User: Which surface does this minibinder cover? Its target is a hemerythrin-like domain-containing protein from Bacillota.

Target sequence: MDWENISSIDLVDYIEKEHNKYLEGIMPELSRLTTLILKVHESEHRELSMVHRLYHIIQVDLIQQIFKEQIGIFPLIKMYTKKPSKELLDEMLETIENILPLIDETKELLNELNNITDGYTAPEDGCVTYDNTYEKLAEFESNILKKISLEEDVLFPRLKEELDRY

Starting binder: SDEKYDKRLEKIEKKELEMLKEISKMRKELAELMLGGGDEDEIRKMIKKILKQFSDGYEEVKKLLRDADDDDDDDD

The predicted pose of the binder on its target:
């Protein structure tokens, strides 16, 4: 897909359907799985308390990111496309500024989670649930990083460039 | 202890679900205003109100995660 030539409305639709829907949908399962492997395996795998904490902080940060986009950016893009104004643009850019620290924190925590899990490599003595949890965490990380790339490299710069109109 | 620790984990999970439920409610309120013909000023005001309200709930969940990690009284 040539992301730089897609309309902002189509890009938003893609982010919602291919990233946010998946991320919101998998979160309850990952919350349960990270808690389950911690309770079952913690005595043999002390790192699981940190895996649990890192996942849940990432989840909370990501929920806040997705929510702020869905309330304070995406609806305003639709309004801005119909009737551009500096007022709408400034409000979207303000929300972006509030999201950027959460994105930075998410990247840092994902890196730490990746390191402590040794690239999501479950231990030899782990059960099928342990394996499944780490496989899903790897997929979760990959999806988050692709979403962030679309936002940081395409969507947010495109909106910032709209300032040139005013 | 294990029982205190398990209850804390359950509390975190419950609060996370409450947060998702509140998000769904707020998204629906905004969607209904926009579909119901709310003018731009009404929509922007609701957006600002929703964004402020959500930030308060978010901090409660992060506090619960911090308290679970900082529990030092396992000598009991």
């Amino acid at each position: 897909m040539d992301w730089e030539n897609i309309s902002s409305i189509d890009l938003v639709d893609y982010i919602e359907k291919e990233h946010n829907k998946y991320l919101e949908g998998i979160m309850p399962e990952l919350s349960r799985l990270t808690t389950l492997i911690l309770k079952v395996h913690e005595s043999e795998h002390r790192e699981l308390s940190m895996v649990h904490r890192l996942y849940h902080i990432i989840q909370v940060d990501l929920i806040q990111q997705i929510f702020k986009e869905q309330i304070g950016i995406f609806p305003l893009i639709k309004m801005y496309t119909k009737k551009p104004s500096k007022e709408l643009l400034d409000e979207m850019l303000e929300t972006i500024e509030n999201i950027l620290p959460l994105i930075d924190e998410t990247k840092e925590l994902l890196n730490e989670l990746n390191n402590i899990t040794d690239g999501y490599t479950a231990p030899e003595d782990g059960c099928v649930t342990y394996d499944n949890t780490y496989e899903k965490l790897a997929e979760f990380e990959s999806n988050i990083l692709k979403k962030i790339s679309l936002e940081e490299d395409v969507l947010f710069p495109r909106l910032k460039e709209e300032l040139d109109r005013y | 202890s294990d029982e205190k620790y398990d209850k804390r984990l359950e509390k975190i999970e419950k609060k996370e679900l409450e947060m998702l439920k509140e998000i769904s409610k707020m998204r629906k309120e905004l969607a209904e205003l926009m579909l119901g013909g709310g003018d731009e000023d009404e929509i922007r005001k609701m957006i600002k109100k929703i964004l402020k309200q959500f930030s308060d709930g978010y901090e409660e969940v992060k506090k619960l995660l911090r308290d679970a990690d900082d529990d030092d009284d396992d000598d009991d």

Expert: The binder's two helices lie across a helical face of the target, where Val60, Ile63, Phe67 and Ile71 form a hydrophobic strip bordered by charged residues such as Arg53 and Glu91. Every structure and outcome here is computed, and none comes from measurement.

User: What happens with the binder swaps Glu40→Tyr and Ile47→Glu?

Expert: Predicted binding is weaker, so the starting design remains the current lead. Position 40 leaves target Met79 and Leu88 for Leu76 and a hydrogen bond to Glu91. Position 47 keeps target Ile71 but loses Leu76. A carboxylate among hydrophobic side chains is plausibly costly, though either swap could be responsible.

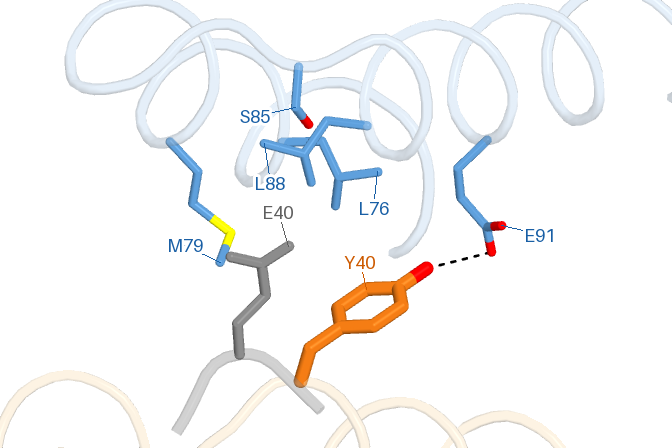
Glu40→Tyr, with the old side chain gray, the new one orange, and target residues including Leu76, Met79, Leu88 and Glu91 blue. The close-ups each come from a single predicted structure, whose polar contacts are dashed; a bond that most other predictions lack is treated as absent in the text.

User: And Leu65→Ile with Arg66→Asp?

Expert: This pair is predicted to stabilize the complex, and the mutant becomes the current lead. Ile65 retains target His56 and Ile57 and adds Arg53. Asp66 forms a salt bridge with that same arginine, whereas Arg66 has no lasting partner. Both packing and charge pairing may contribute.

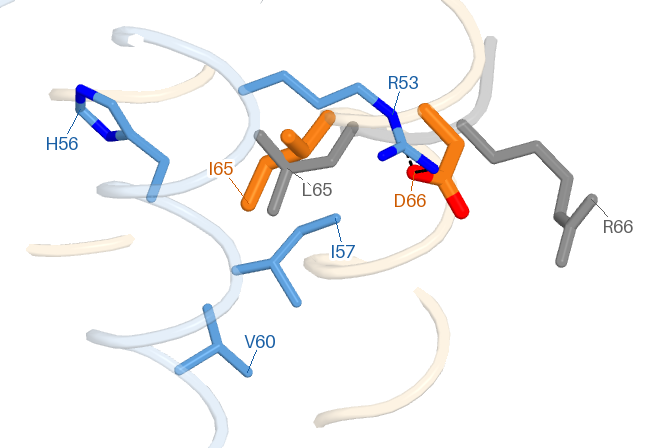
Leu65→Ile and Arg66→Asp beside target Arg53, His56, Ile57 and Val60.

User: What does Leu20→Ser do to that lead?

Expert: Predicted binding is essentially unchanged, and the swap is not kept. Leucine rests against target Pro28 and Ile63, while the small, polar serine holds neither. The contacts don't explain why this loss costs so little.

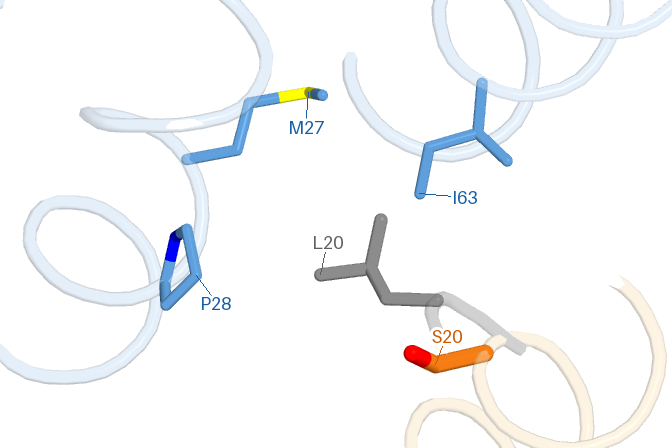
Leu20→Ser near target Met27, Pro28 and Ile63.

User: How about Glu16→Asp?

Expert: It reduces predicted binding, so glutamate stays. Glu16 hydrogen-bonds to target Ser31, His56 and Gln59, while aspartate reaches only Gln59. The charge is the same, which suggests that this polar site needs the length of glutamate's extra methylene.

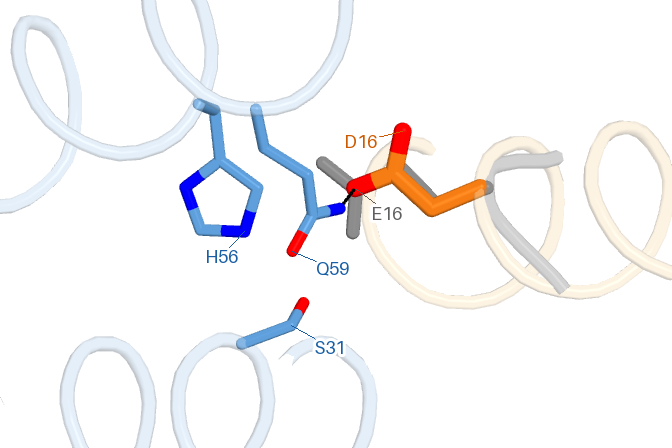
Glu16→Asp among target Ser31, His56 and Gln59.

User: What about Tyr5→Gly plus Ile12→Phe?

Expert: Together they are predicted to destabilize the complex and are dropped. Glycine gives up the tyrosine's contact with target Leu38, which binder Leu9 also loses. Position 12 touches target His56 before and after. Lost packing and glycine's low helix propensity are plausible causes, but the bulkier Phe12 cannot be excluded.

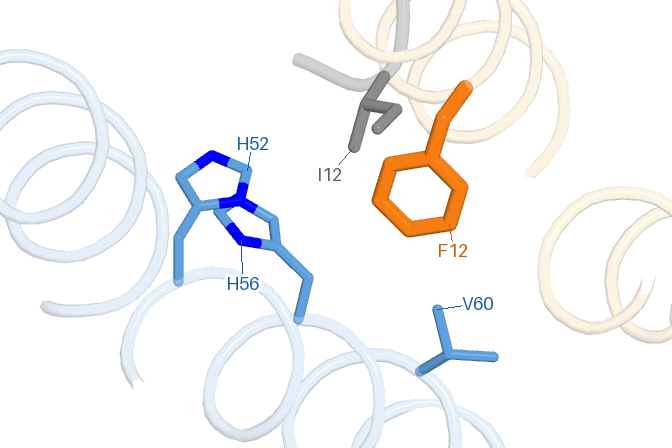
Ile12→Phe with target His52, His56 and Val60.

User: How does the mutant with Glu10→Met and Phe54→Leu fare?

Expert: Predicted binding holds about level, and the current lead stands. Glu10's salt bridge to target Lys39 gives way to a methionine that only grazes Thr35 and Lys39. Leu54 keeps target Phe67, adds Lys68, and exchanges packing against Gln64 for a backbone hydrogen bond. An aromatic ring seems dispensable at position 54, at least in this pairing.

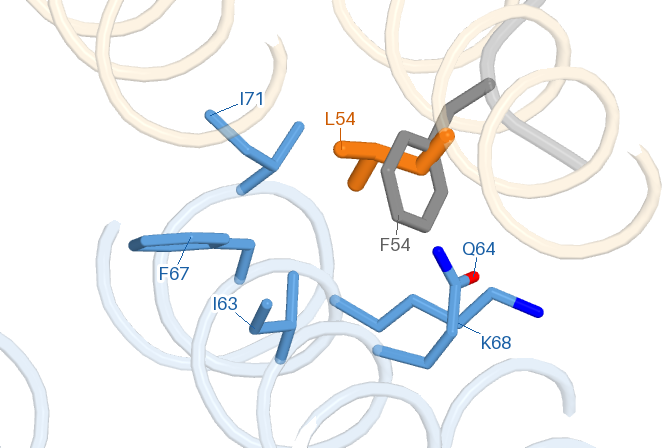
Phe54→Leu beside target Gln64, Phe67 and Lys68.

User: And the charge reversal Glu13→Lys?

Expert: It makes no appreciable difference to predicted binding and is set aside. Glutamate hydrogen-bonds to target Thr35, whereas lysine finds no consistent partner. Binder Asp6 gains a salt bridge with target Lys39, which may compensate.

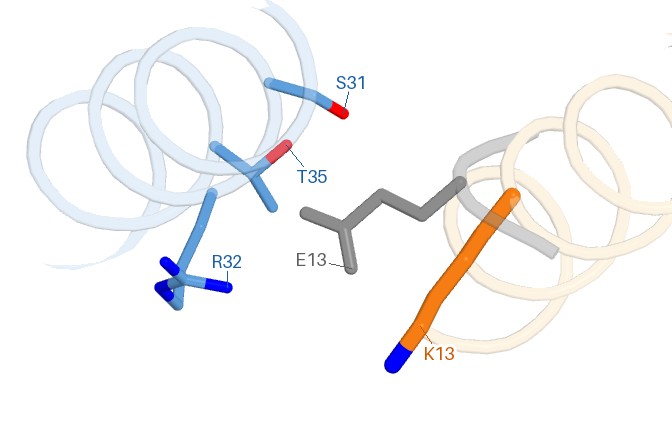
Glu13→Lys near target Ser31, Arg32 and Thr35.

User: What does Phe54→Tyr do?

Expert: Predicted binding stays much the same, so the current lead keeps phenylalanine. Both rings lie against target Gln64 and Phe67, and the added hydroxyl picks up no new interaction.

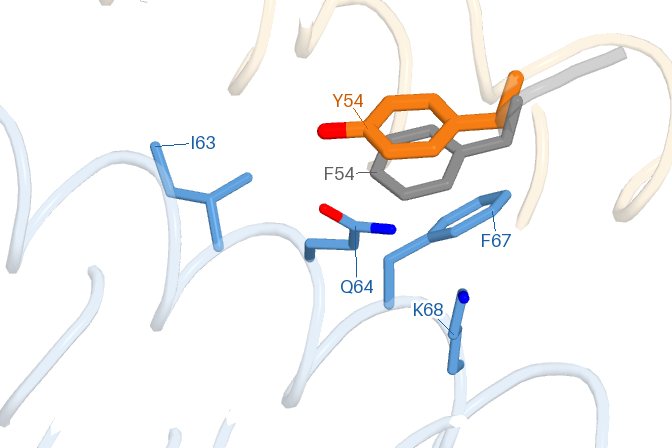
Phe54→Tyr with target Ile63, Gln64, Phe67 and Lys68.

User: What comes of Arg44→Glu with Phe54→Met?

Expert: Predicted binding is far weaker, and neither swap carries forward. Arg44 lies against target Leu88 and forms a salt bridge with Glu91; glutamate does neither. Binder Glu40 also loses target Met79 and Leu88, and binder Ile47 loses target Leu76. Met54 keeps target Gln64 and Phe67 and adds Ile63. Since position 54 accommodates leucine and tyrosine, repulsion between binder Glu44 and target Glu91 is the likelier cause, although no mutant isolates it.

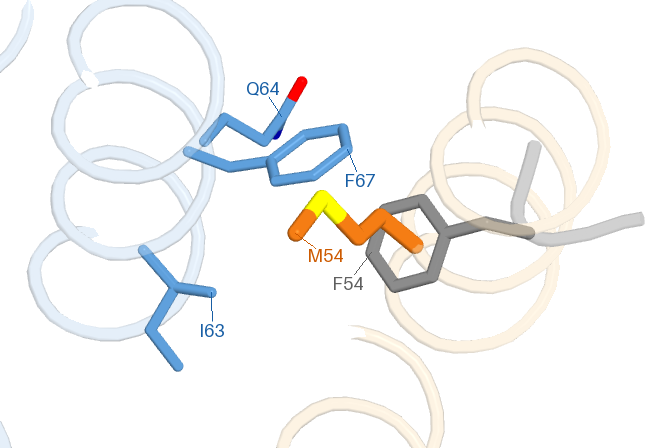
Phe54→Met near target Ile63, Gln64 and Phe67, with the old binder overlaid on the new pose.

User: How about Arg27→Lys and Lys62→Met?

Expert: They leave predicted binding roughly unchanged and are not adopted. Lys27 preserves arginine's salt bridge to target Glu24 and hydrogen bond to Gln70. Position 62 trades salt bridges with target Asp61 and Glu105 for hydrophobic contact with Ile57 and Val60, possibly an even exchange.

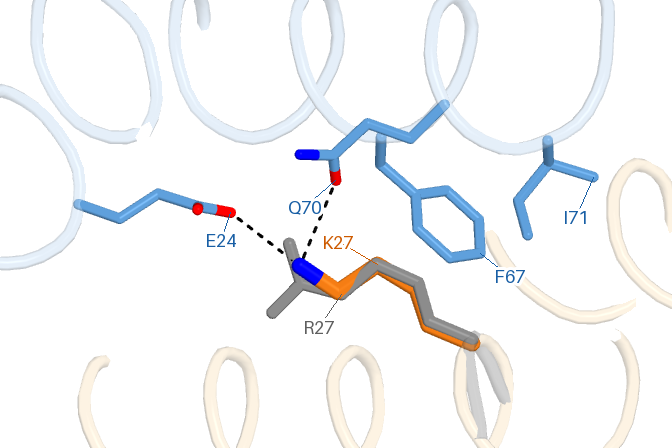
Arg27→Lys beside target Glu24, Phe67 and Gln70.

User: And Glu40→Asp alongside Asp69→Glu?

Expert: Predicted binding is comparable, leaving the current lead in place. The shorter Asp40 keeps target Met79 but not Leu88. Glu69 merely brushes target Arg53, where aspartate makes a salt bridge. These interactions at the ends of the interface appear to have some slack.

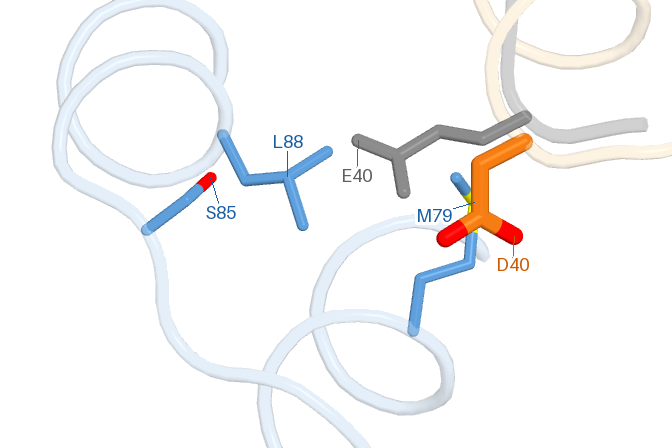
Glu40→Asp near target Met79, Ser85 and Leu88.

User: What is the effect of Glu10→Arg with Ile65→Phe?

Expert: Predicted binding is reduced, and the mutant is discarded. Arg10 puts a positive charge near target Lys39 in place of a salt bridge. Phe65 keeps target His56 and Ile57 but meets Arg53 through a backbone hydrogen bond instead of packing. The Met10 mutant tolerates losing the bridge, so repulsion, the larger ring or both may be responsible.

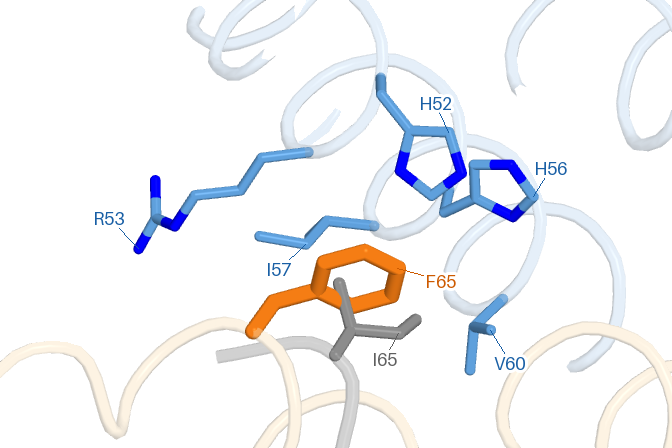
Ile65→Phe among target Arg53, His56 and Ile57.

User: What about Ile50→Leu?

Expert: Predicted binding is stronger, making this mutant the current lead. Isoleucine touches target Phe67 and Ile71; leucine keeps only Ile71, while neighboring binder Leu51 gains target Phe67. Moving the side-chain branch may let the helix settle better on the hydrophobic strip, though the contacts alone show no obvious gain.

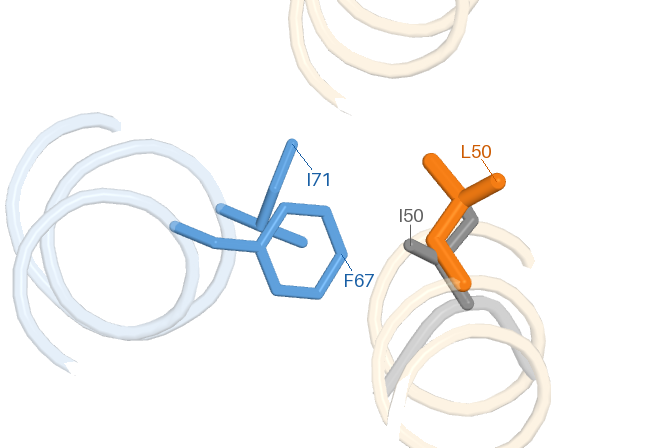
Ile50→Leu beside target Phe67 and Ile71.

User: How do Ile43→Val and Tyr58→Phe compare with that?

Expert: There is little change in predicted binding, and neither is retained. Valine touches target Met79 just as isoleucine does. Phe58 loses tyrosine's hydrogen bond to target Asp61 but keeps Val60 and Gln64 and adds Ile63, so hydrophobic contact may offset the missing hydroxyl.

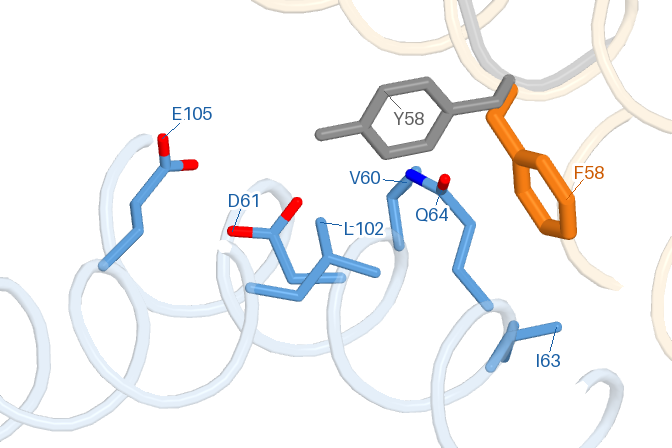
Tyr58→Phe with target Val60, Asp61, Ile63 and Gln64.

User: And Glu13→Ile combined with Arg27→Leu?

Expert: Predicted binding is improved, and both swaps join the current lead. Position 13 moves from target Ser31 and Thr35 to His56. Leu27 gives up the salt bridge to target Glu24 and the hydrogen bond to Gln70, and nestles against Gln70 and Ile71. Binder Leu9 also shifts from target Thr35 and Leu38 to His52. Nonpolar side chains may seat this helix better, but the credit cannot be divided between the swaps.

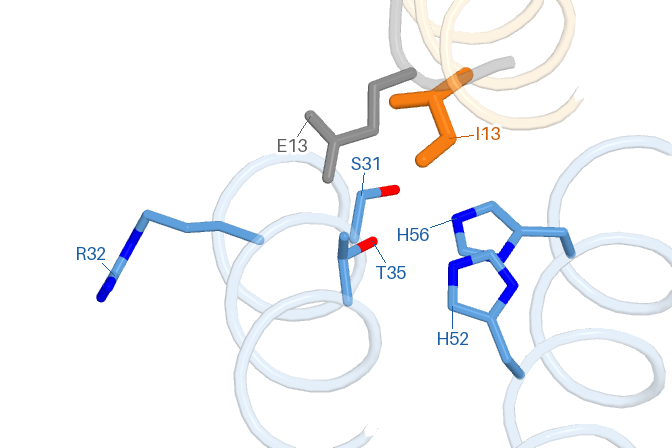
Glu13→Ile near target Ser31, Thr35, His52 and His56.

User: What does Asp69→Glu do on its own?

Expert: Predicted binding is effectively the same, so aspartate stays. Here either acid forms a salt bridge with target Arg53, and glutamate's added packing against it brings no evident benefit.

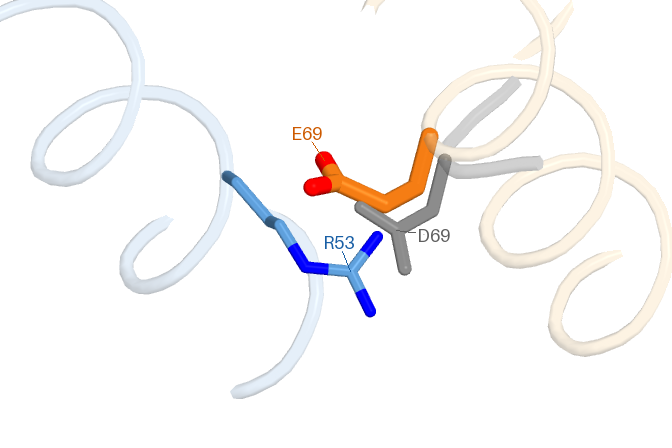
Asp69→Glu beside target Arg53.

User: Which design comes out best overall?

Expert: It is the mutant carrying Glu13→Ile, Arg27→Leu, Ile50→Leu, Leu65→Ile and Arg66→Asp. Its predicted binding is far stronger than the starting design's, and its interface is modelled with confidence.

Final binder: SDEKYDKRLEKIIKKELEMLKEISKMLKELAELMLGGGDEDEIRKMIKKLLKQFSDGYEEVKKLIDDADDDDDDDD

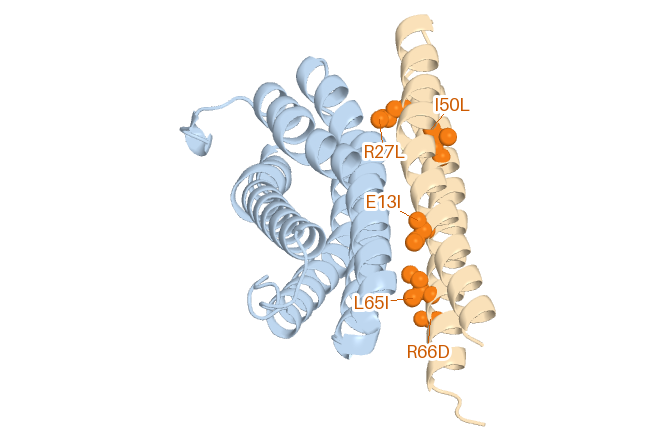
The whole final complex, with the target pale blue, the binder pale orange, and side chains that differ from the start as orange spheres.

User: So what does this target want from a binder?

Expert: The predictions favor hydrophobic cover for target Val60, Ile63, Phe67 and Ile71, supplied by binder residues including Met19, Ile23, Ile47, Leu50, Leu51, Phe54 and Tyr58. Leucine is preferred over isoleucine at position 50. Binder Ile13 with Leu27, and Ile65 with Asp66, are favored as pairs, although Asp66 has no lasting target contact in the final model.

Around that core, the predictions favor binder Glu16, long enough to reach target His56 and Gln59, and probably binder Arg44 opposite target Glu91. Either acid at binder position 69 suits target Arg53, and binder positions 20, 43, 54, 58 and 62 show some latitude.

The clearest thing to avoid is shortening binder Glu16. Paired swaps also suggest avoiding acids at binder positions 44 and 47, glycine at 5, arginine at 10 and a bulky ring at 65, though none of these is assessed alone.